The target is the cold shock-like protein CspA from Legionellaceae.

Target sequence (residues cited without a prefix): MQTGTVIRFNKIKGYGFISENSTGKEIFVHFSNVQSEGYKELKEGQRVNYVLKQGERGEFATQVSIIL

Starting antibody Fv (heavy chain H: and light chain L:, each numbered sequentially): VH: QVQLQESGPGLVKPSETLSLTCTVSGGSVSSRYYDYGWIRQPPGKGLEWIGSILAIYYIEYNPSLKSRVTISVDTSKNQFSLKMNSMTAADTAVYYCARDDDDLLRKSPKGGKQKDNYWGQGTLVTVSS VL: QSALTQPPSVSGAPGQRVAISCTGSSANISDDNGVHWYQQLPRTAPKLLIYGGSNRASGVPDRFSGSQSGTSASLVITGLQPEDEADYFCQSIDSKERVLVFGTGTKVTVL

Predicted structure:
């Protein structure tokens, strides 16, 4: 389980990037991996928990949840 | 200057697999600021989105085609490809590759300058015995 | 199925104004979900004219303009010229399904 801050998220196209708190590394997030009721989106500046998953073209965020 | 060029066979037999490649010059398929995609247009008809590579990391497909389509990337050749299984006469179309410039990922349009996106010239694929 | 509806054709004489409508739903046309417009000359790839509802793409003359309100968008061509005879498509993203959708297309005829 990692923590990070949303740097940008395109709510229409449904993807964006999280800055990992410990490294500053930019981590891709797709809306289908966002845990929320209703419309799945993130907003710049939101703090999140997530799990890194290894893809063919690098790591991306899964099980993304907003830290309240 | 960014250019996209489709390549592949113009004739495919029914039930066989279409394989097309898009070669990108003047830009990178590895960019996290652009989406690269495939669009097709049956002769005399409208445009249908097939699928896109989102900022290099994720591949999204049109749900109506997803069961028989695979998009892949070769970063060393600066290319991306389309494979479509089980071709039928209904799949006869001009196939385009294209790049979309997403201003939201780059914040805002630069200083009053207008943006463009880029399409290949298209390649006709005919499905025929 | 396309969720963006356009008239099949419009026509005008040289110098006149034509308007092309693009009608959708709140899922694919809204203040945050701007419409793109493409021109397609015969046997060529589509060329971007308008992005994000009203912004002209590089090299597009100011006689092309776009606007949108509610769940509808419009492309306006003023000072119609013979080279404007083409097919025109609107495009957006269905924000519910996150799928690219193209309009049904409009043929512009210059009389």

All structures and effects described here are computed predictions, and none has been checked by experiment.

For H:Tyr33Met, predicted binding is level with that of the reference, meaning the best design so far and at this point the starting Fv. The CDR-H1 tyrosine only grazes Arg8, and methionine makes no lasting contact. The aromatic ring appears to contribute little here, and the reference is unchanged.

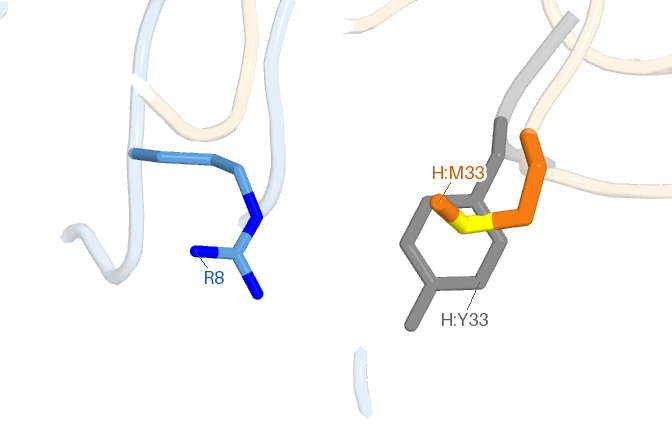
H:Tyr33Met beside Arg8, with the old side chain gray, the new one orange and the target blue. Each close-up shows one of several predicted models, with close polar atoms joined by dashes; only those that persist from model to model count as bonds in the text.

The L:Arg98Glu mutant has a lower predicted affinity than the reference and is not kept. In CDR-L3, the arginine hydrogen-bonds to Tyr39 and the backbone of Lys11 and Lys40, while lying against Lys13, Gly14, Phe31 and Tyr39. The mutant cannot be placed reliably on the target. Nearby lysines might seem to invite an acid, but glutamate lacks arginine's reach and cannot donate hydrogen bonds to backbone carbonyls, which probably matters more.

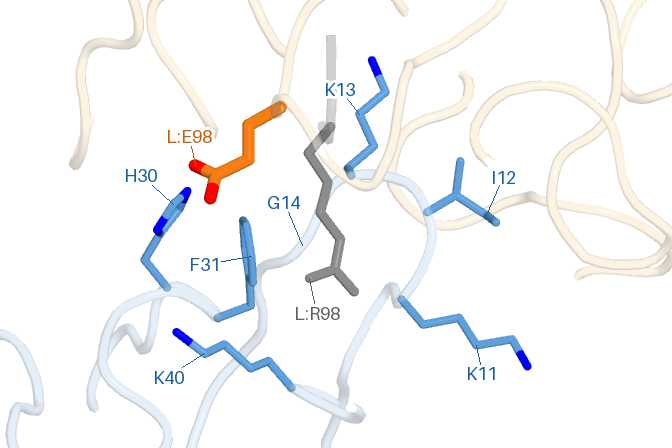
L:Arg98Glu with the Lys11–Gly14 segment, Phe31 and Lys40.

After H:Tyr57Glu/Tyr58Leu/Asp102Glu/Leu105Ile, the binder is expected to lose affinity. In CDR-H2, H:Glu57 keeps the tyrosine's contact with Phe28 but not its packing on Phe17 or backbone hydrogen bond to Arg57, and H:Leu58 retains His30 while releasing Phe28. In CDR-H3, H:Glu102 trades Asn10 and Lys13 for Tyr15 and a salt bridge with Arg8, and H:Ile105 leaves Arg8 and Tyr15. The H:Arg32–Glu26 salt bridge also breaks. Thinner cover of the target's aromatic residues is a plausible cause, though no single substitution can be blamed. The reference stands.

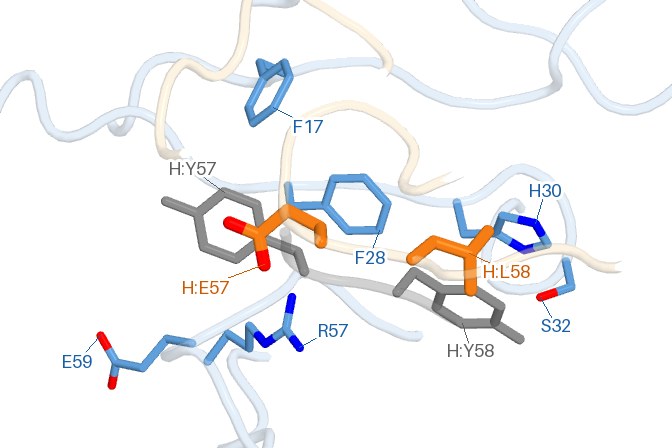
H:Tyr57Glu and H:Tyr58Leu with Phe17, Phe28, His30 and Arg57.

H:Tyr58Asn makes for an essentially unchanged binder in the prediction. Asparagine rests on Phe28 and His30 just as the tyrosine does, suggesting that these contacts do not require a large ring. The reference retains its tyrosine.

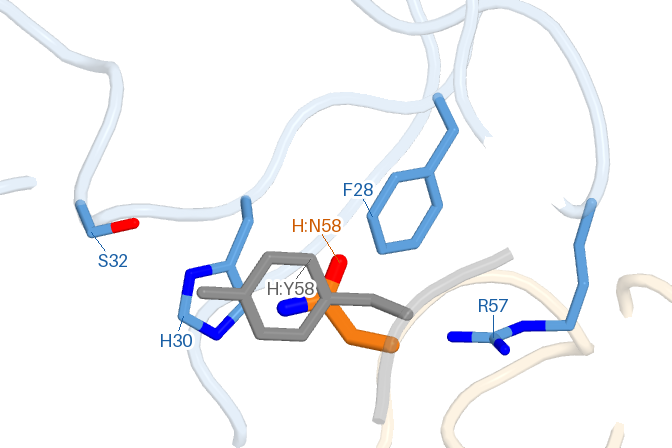
H:Tyr58Asn with Phe28, His30, Ser32 and Arg57.

For L:Arg98Asp, the computed verdict is a severely impaired binder. No dependable pose emerges to replace the one in which arginine links the Lys11–Gly14 segment to Phe31, Tyr39 and Lys40. Aspartate shares glutamate's inability to donate hydrogen bonds and is shorter still, which may account for the larger loss. It is discarded.

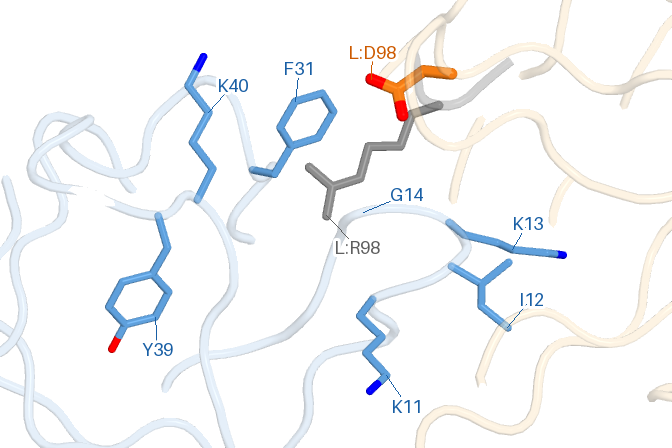
L:Arg98Asp with Lys11, Gly14, Phe31, Tyr39 and Lys40.

With L:Ile93Val, predicted binding is flat. This CDR-L3 isoleucine touches Ile12 and Lys13, whereas valine, one carbon smaller, reaches only Ile12. The hydrophobic contact with Ile12 seems sufficient, and the reference stays as it is.

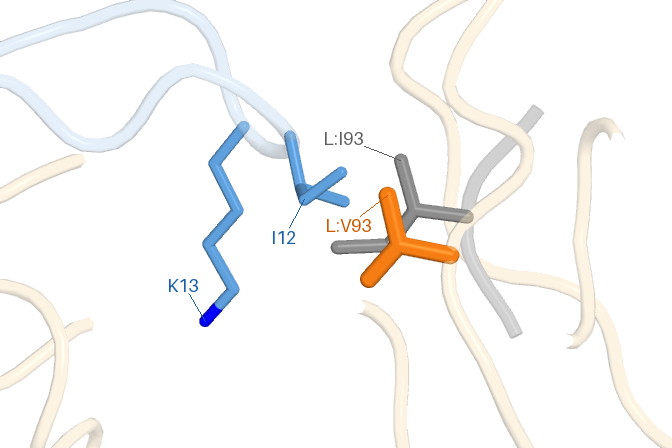
L:Ile93Val beside Ile12 and Lys13.

The mutant combining H:Arg32Tyr/Asp35Asn/Tyr58Phe with L:Arg98Ser has a lower modelled affinity than the reference and is dropped. Its pose is too uncertain for new contacts to be assigned. The substitutions remove the charges behind two CDR-H1 salt bridges, H:Arg32–Glu26 and H:Asp35–Lys13, along with the L:Arg98 side chain, while H:Phe58 keeps the ring that lay on Phe28 and His30. The loss fits the earlier sensitivity of L:Arg98, but the contributions cannot be separated.

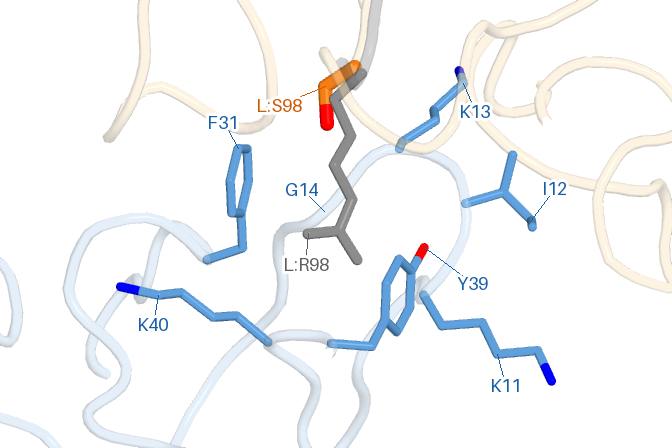
L:Arg98Ser, laid onto the earlier design's pose, with Lys11, Gly14, Phe31, Tyr39 and Lys40.

After H:Pro109Gly, the binder shows a predicted gain in affinity. Neither residue at this CDR-H3 position is in steady contact with the target, but elsewhere in the loop H:Asp102 now packs against Tyr15 and H:Leu104 against Arg8. Proline restricts the backbone and glycine frees it, so the loop may settle more closely onto the target. This mutant becomes the reference.

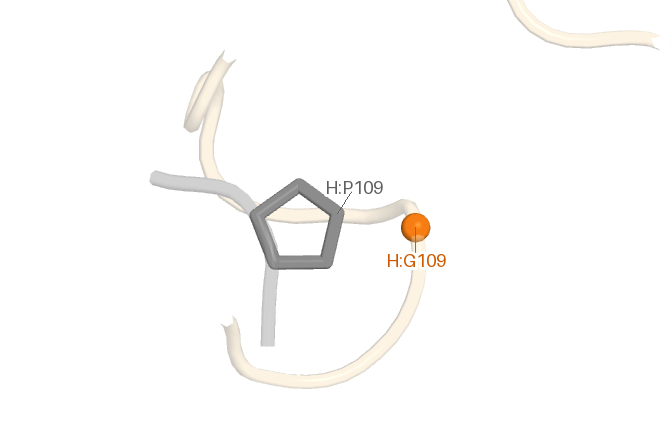
H:Pro109Gly, with the old binder laid onto the new pose and no target residue near enough to be drawn.

H:Ile56Phe makes for a better binder by prediction. Both residues at this CDR-H2 position lie against Arg57 and hydrogen-bond to it through the backbone. A phenyl ring offers arginine a broad face and possibly a cation–π interaction, which could explain the gain. A salt bridge also appears between H:Asp102 and Arg8. The substitution joins H:Pro109Gly in the new reference.

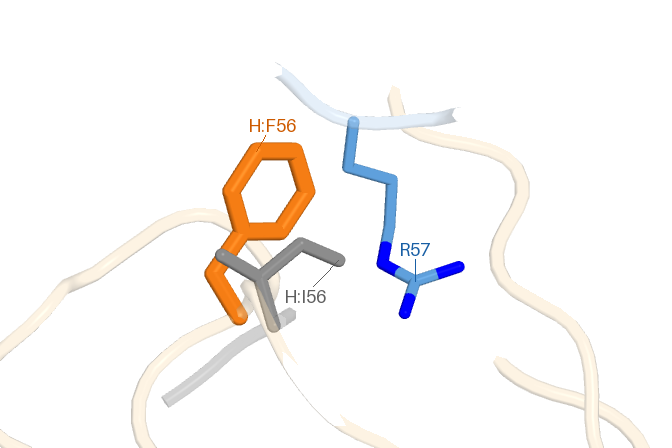
H:Ile56Phe beside Arg57.

For H:Tyr57Gly/Tyr58Phe/Asp102Glu with L:Ile93Pro, the predicted result is a greatly impaired binder with no reliable pose. Glycine deletes the side chain that spans Phe17, Phe28, Arg57 and Gly58, and proline constrains CDR-L3 where it meets Ile12 and Lys13. H:Phe58 only removes a hydroxyl, while H:Glu102 lengthens the acid paired with Arg8. Lost packing and altered loop shape are both credible causes, and the reference is retained.

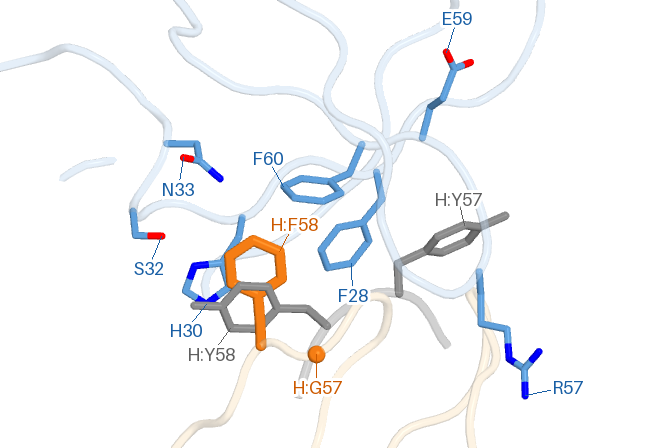
H:Tyr57Gly and H:Tyr58Phe with Phe28, His30, Arg57 and Phe60.

With H:Tyr57Ile, computed binding is about the same. Isoleucine keeps Phe28 and the backbone hydrogen bond to Arg57, gives up packing on Phe17, Arg57 and Gly58, and reaches Phe60. Nearby, H:Leu54 gains Phe28 as H:Ala55 leaves Tyr15. A branched aliphatic side chain apparently serves these phenylalanines as well as a ring does. The reference does not change.

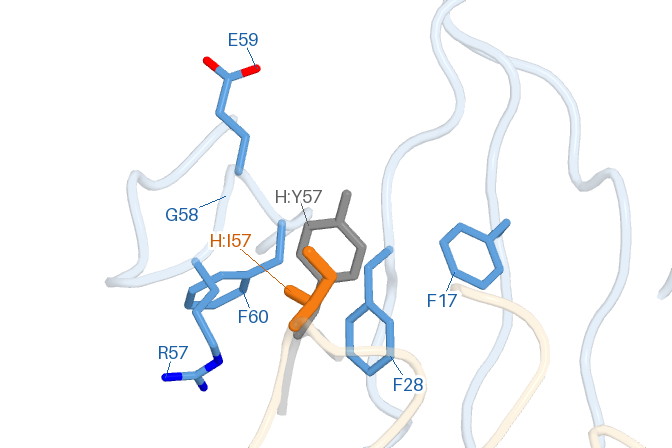
H:Tyr57Ile with Phe17, Phe28, Arg57 and Phe60.

The predicted affinity of the H:Tyr36Trp/Tyr58Leu/Leu104Ile/Leu105Ile mutant is far below that of the reference, and it is set aside. H:Leu104 lies along Arg8, Phe9 and Asn10, but isoleucine only brushes Asn10, and the H:Asp102–Arg8 salt bridge is lost. H:Ile105 adds Asn10 and Tyr15 to its Arg8 contact, and H:Leu58 holds Phe28 and His30. Neither residue at H:36 engages the target. Adjacent β-branched residues may reshape CDR-H3, although an indirect effect of the bulky tryptophan cannot be excluded.

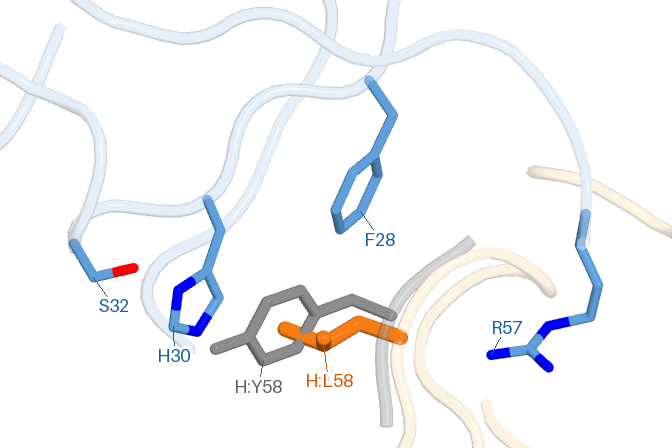
H:Tyr58Leu with Phe28, His30, Ser32 and Arg57.

After L:Arg98Asn, the binder is expected to lose a great deal of affinity, so the arginine stays. Asparagine touches only Phe31, without the hydrogen bonds to Lys11, Tyr39 and Lys40 or the packing on Gly14 and Tyr39. The H:Asp102–Arg8 salt bridge and the L:Ser95 backbone hydrogen bond to Tyr39 also disappear. Because a neutral residue fares as poorly as aspartate, the losses at this position probably reflect the absence of arginine's long, hydrogen-bond-donating side chain more than the arrival of negative charge.

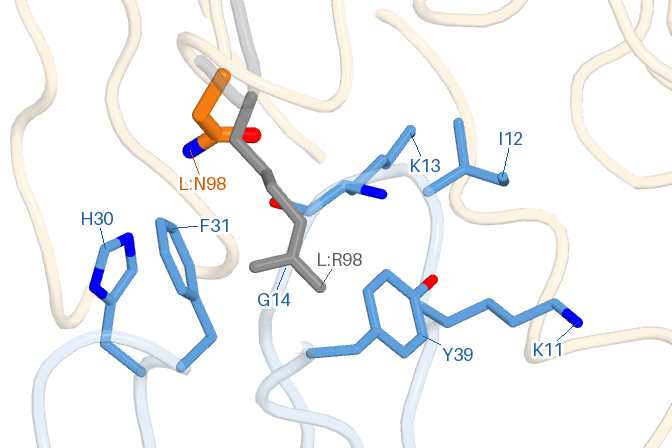
L:Arg98Asn with Lys11, Gly14, Phe31 and Tyr39.

L:Asn33Asp makes for a worse binder in the model and is not adopted. Both residues at this CDR-L1 position sit against Ile12, where a carboxylate may be harder to shield from water than an amide. The contact changes are distant: H:Arg32 approaches the like-charged Arg8, and the H:Asp102–Arg8 and L:Ser95–Tyr39 interactions are lost. The local contacts do not explain this shift.

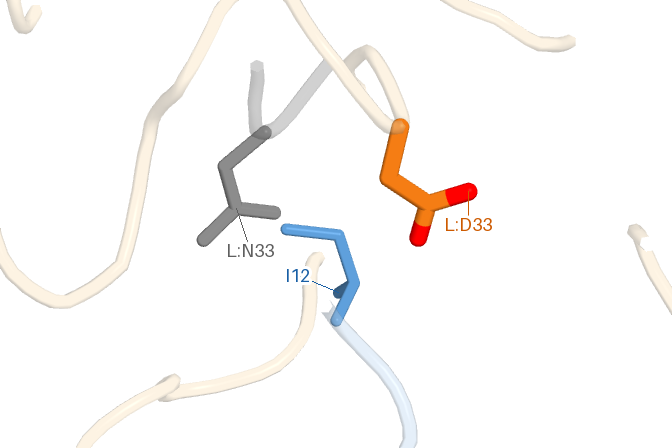
L:Asn33Asp beside Ile12.

For H:Tyr33His/Ala55Glu/Leu105Pro with L:Ser95Arg, the computed verdict is a strongly impaired binder. H:Glu55 gains a salt bridge with Arg8 while staying on Tyr15 and Phe17, and L:Arg95 packs against Ile12 and Tyr39, still hydrogen-bonding to the latter. However, Arg8 has less contact with H:His33 than with the tyrosine, H:Pro105 leaves it altogether, and L:Arg98 loses its hold on Lys11 and Gly14. The new contacts seem unable to offset this disruption, which cannot be traced to one substitution. The reference stands.

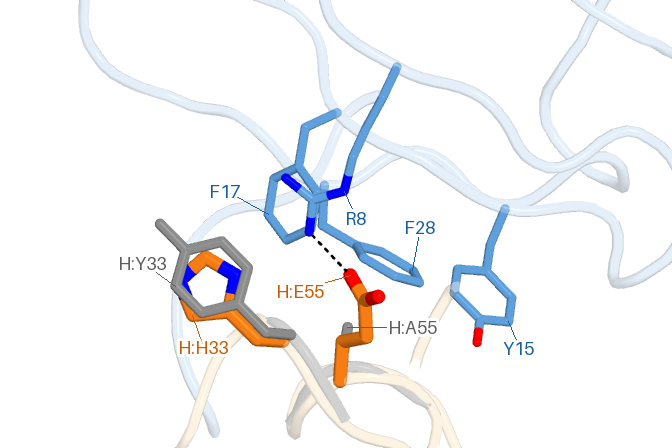
H:Ala55Glu and H:Tyr33His with Arg8, Tyr15, Phe17 and Phe28.

With H:Tyr57Ile/Ile59Thr/Leu105Ala/Gln114Ile, predicted binding is up. H:Thr59 replaces packing on Arg57 with a hydrogen bond, which suits that polar side chain. H:Ile57 contacts only Phe28, but H:Leu54 now reaches Phe28 too and H:Tyr58 reaches Phe60. H:Ala105 retains only a slight contact with Arg8, H:114 remains out of contact, and the L:Ser95–Tyr39 hydrogen bond is lost. As H:Tyr57Ile alone is neutral, the gain presumably involves the other substitutions, perhaps through the new hydrogen bond, though none is tested alone. This mutant becomes the reference.

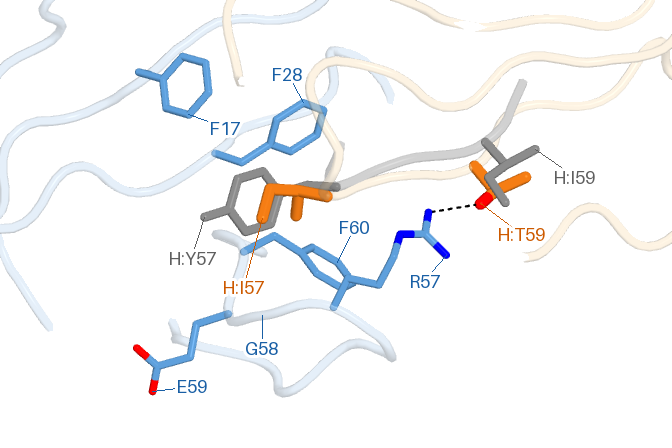
H:Tyr57Ile and H:Ile59Thr with Phe17, Phe28, Arg57 and Phe60.

The best design overall carries H:Ile56Phe/Tyr57Ile/Ile59Thr/Leu105Ala/Pro109Gly/Gln114Ile and the original light chain. Its interface is modelled with confidence, and its predicted binding is far better than that of the starting Fv.

Final sequence: VH: QVQLQESGPGLVKPSETLSLTCTVSGGSVSSRYYDYGWIRQPPGKGLEWIGSILAFIYTEYNPSLKSRVTISVDTSKNQFSLKMNSMTAADTAVYYCARDDDDLARKSGKGGKIKDNYWGQGTLVTVSS VL: QSALTQPPSVSGAPGQRVAISCTGSSANISDDNGVHWYQQLPRTAPKLLIYGGSNRASGVPDRFSGSQSGTSASLVITGLQPEDEADYFCQSIDSKERVLVFGTGTKVTVL

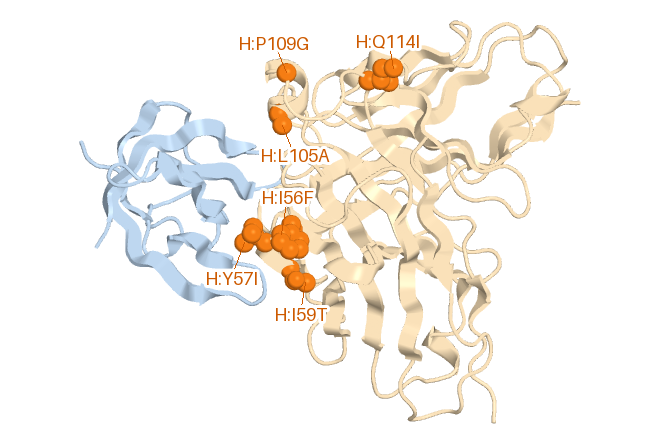
The final complex, with the target pale blue, the binder pale orange and the side chains that differ from the start shown as orange spheres.

Against CspA, the predictions most clearly favor arginine at L:98, where it ties the backbone of Lys11 and Lys40 to Tyr39 and packs against Gly14 and Phe31. They also favor largely hydrophobic cover of the exposed Tyr15, Phe17, Phe28, His30 and Phe60 by CDR-H2, with some latitude: isoleucine serves at H:57 and asparagine at H:58. Beside Arg57, phenylalanine is preferred to isoleucine at H:56, and the best design adds a hydrogen-bonding threonine at H:59. Glycine is preferred to proline at H:109, although it makes no steady contact.

The best model also keeps complementary charges, pairing H:Asp35 and H:Asp100 with Lys13, H:Asp102 with Arg8, L:Asp32 with Lys11 and H:Arg32 with Glu26, though none of these is tested in isolation. It keeps H:Leu104 on Phe9 and Asn10, and uncharged side chains at L:33 and L:93 on Ile12.

The predictions argue against shorter or acidic residues at L:98 and against aspartate at L:33. On the weaker evidence of combined mutants, they also disfavor glycine or glutamate at H:57, proline at the contact positions L:93 and H:105, and isoleucine at H:104 and H:105. An added salt bridge is not enough to improve predicted binding when established contacts are lost with it.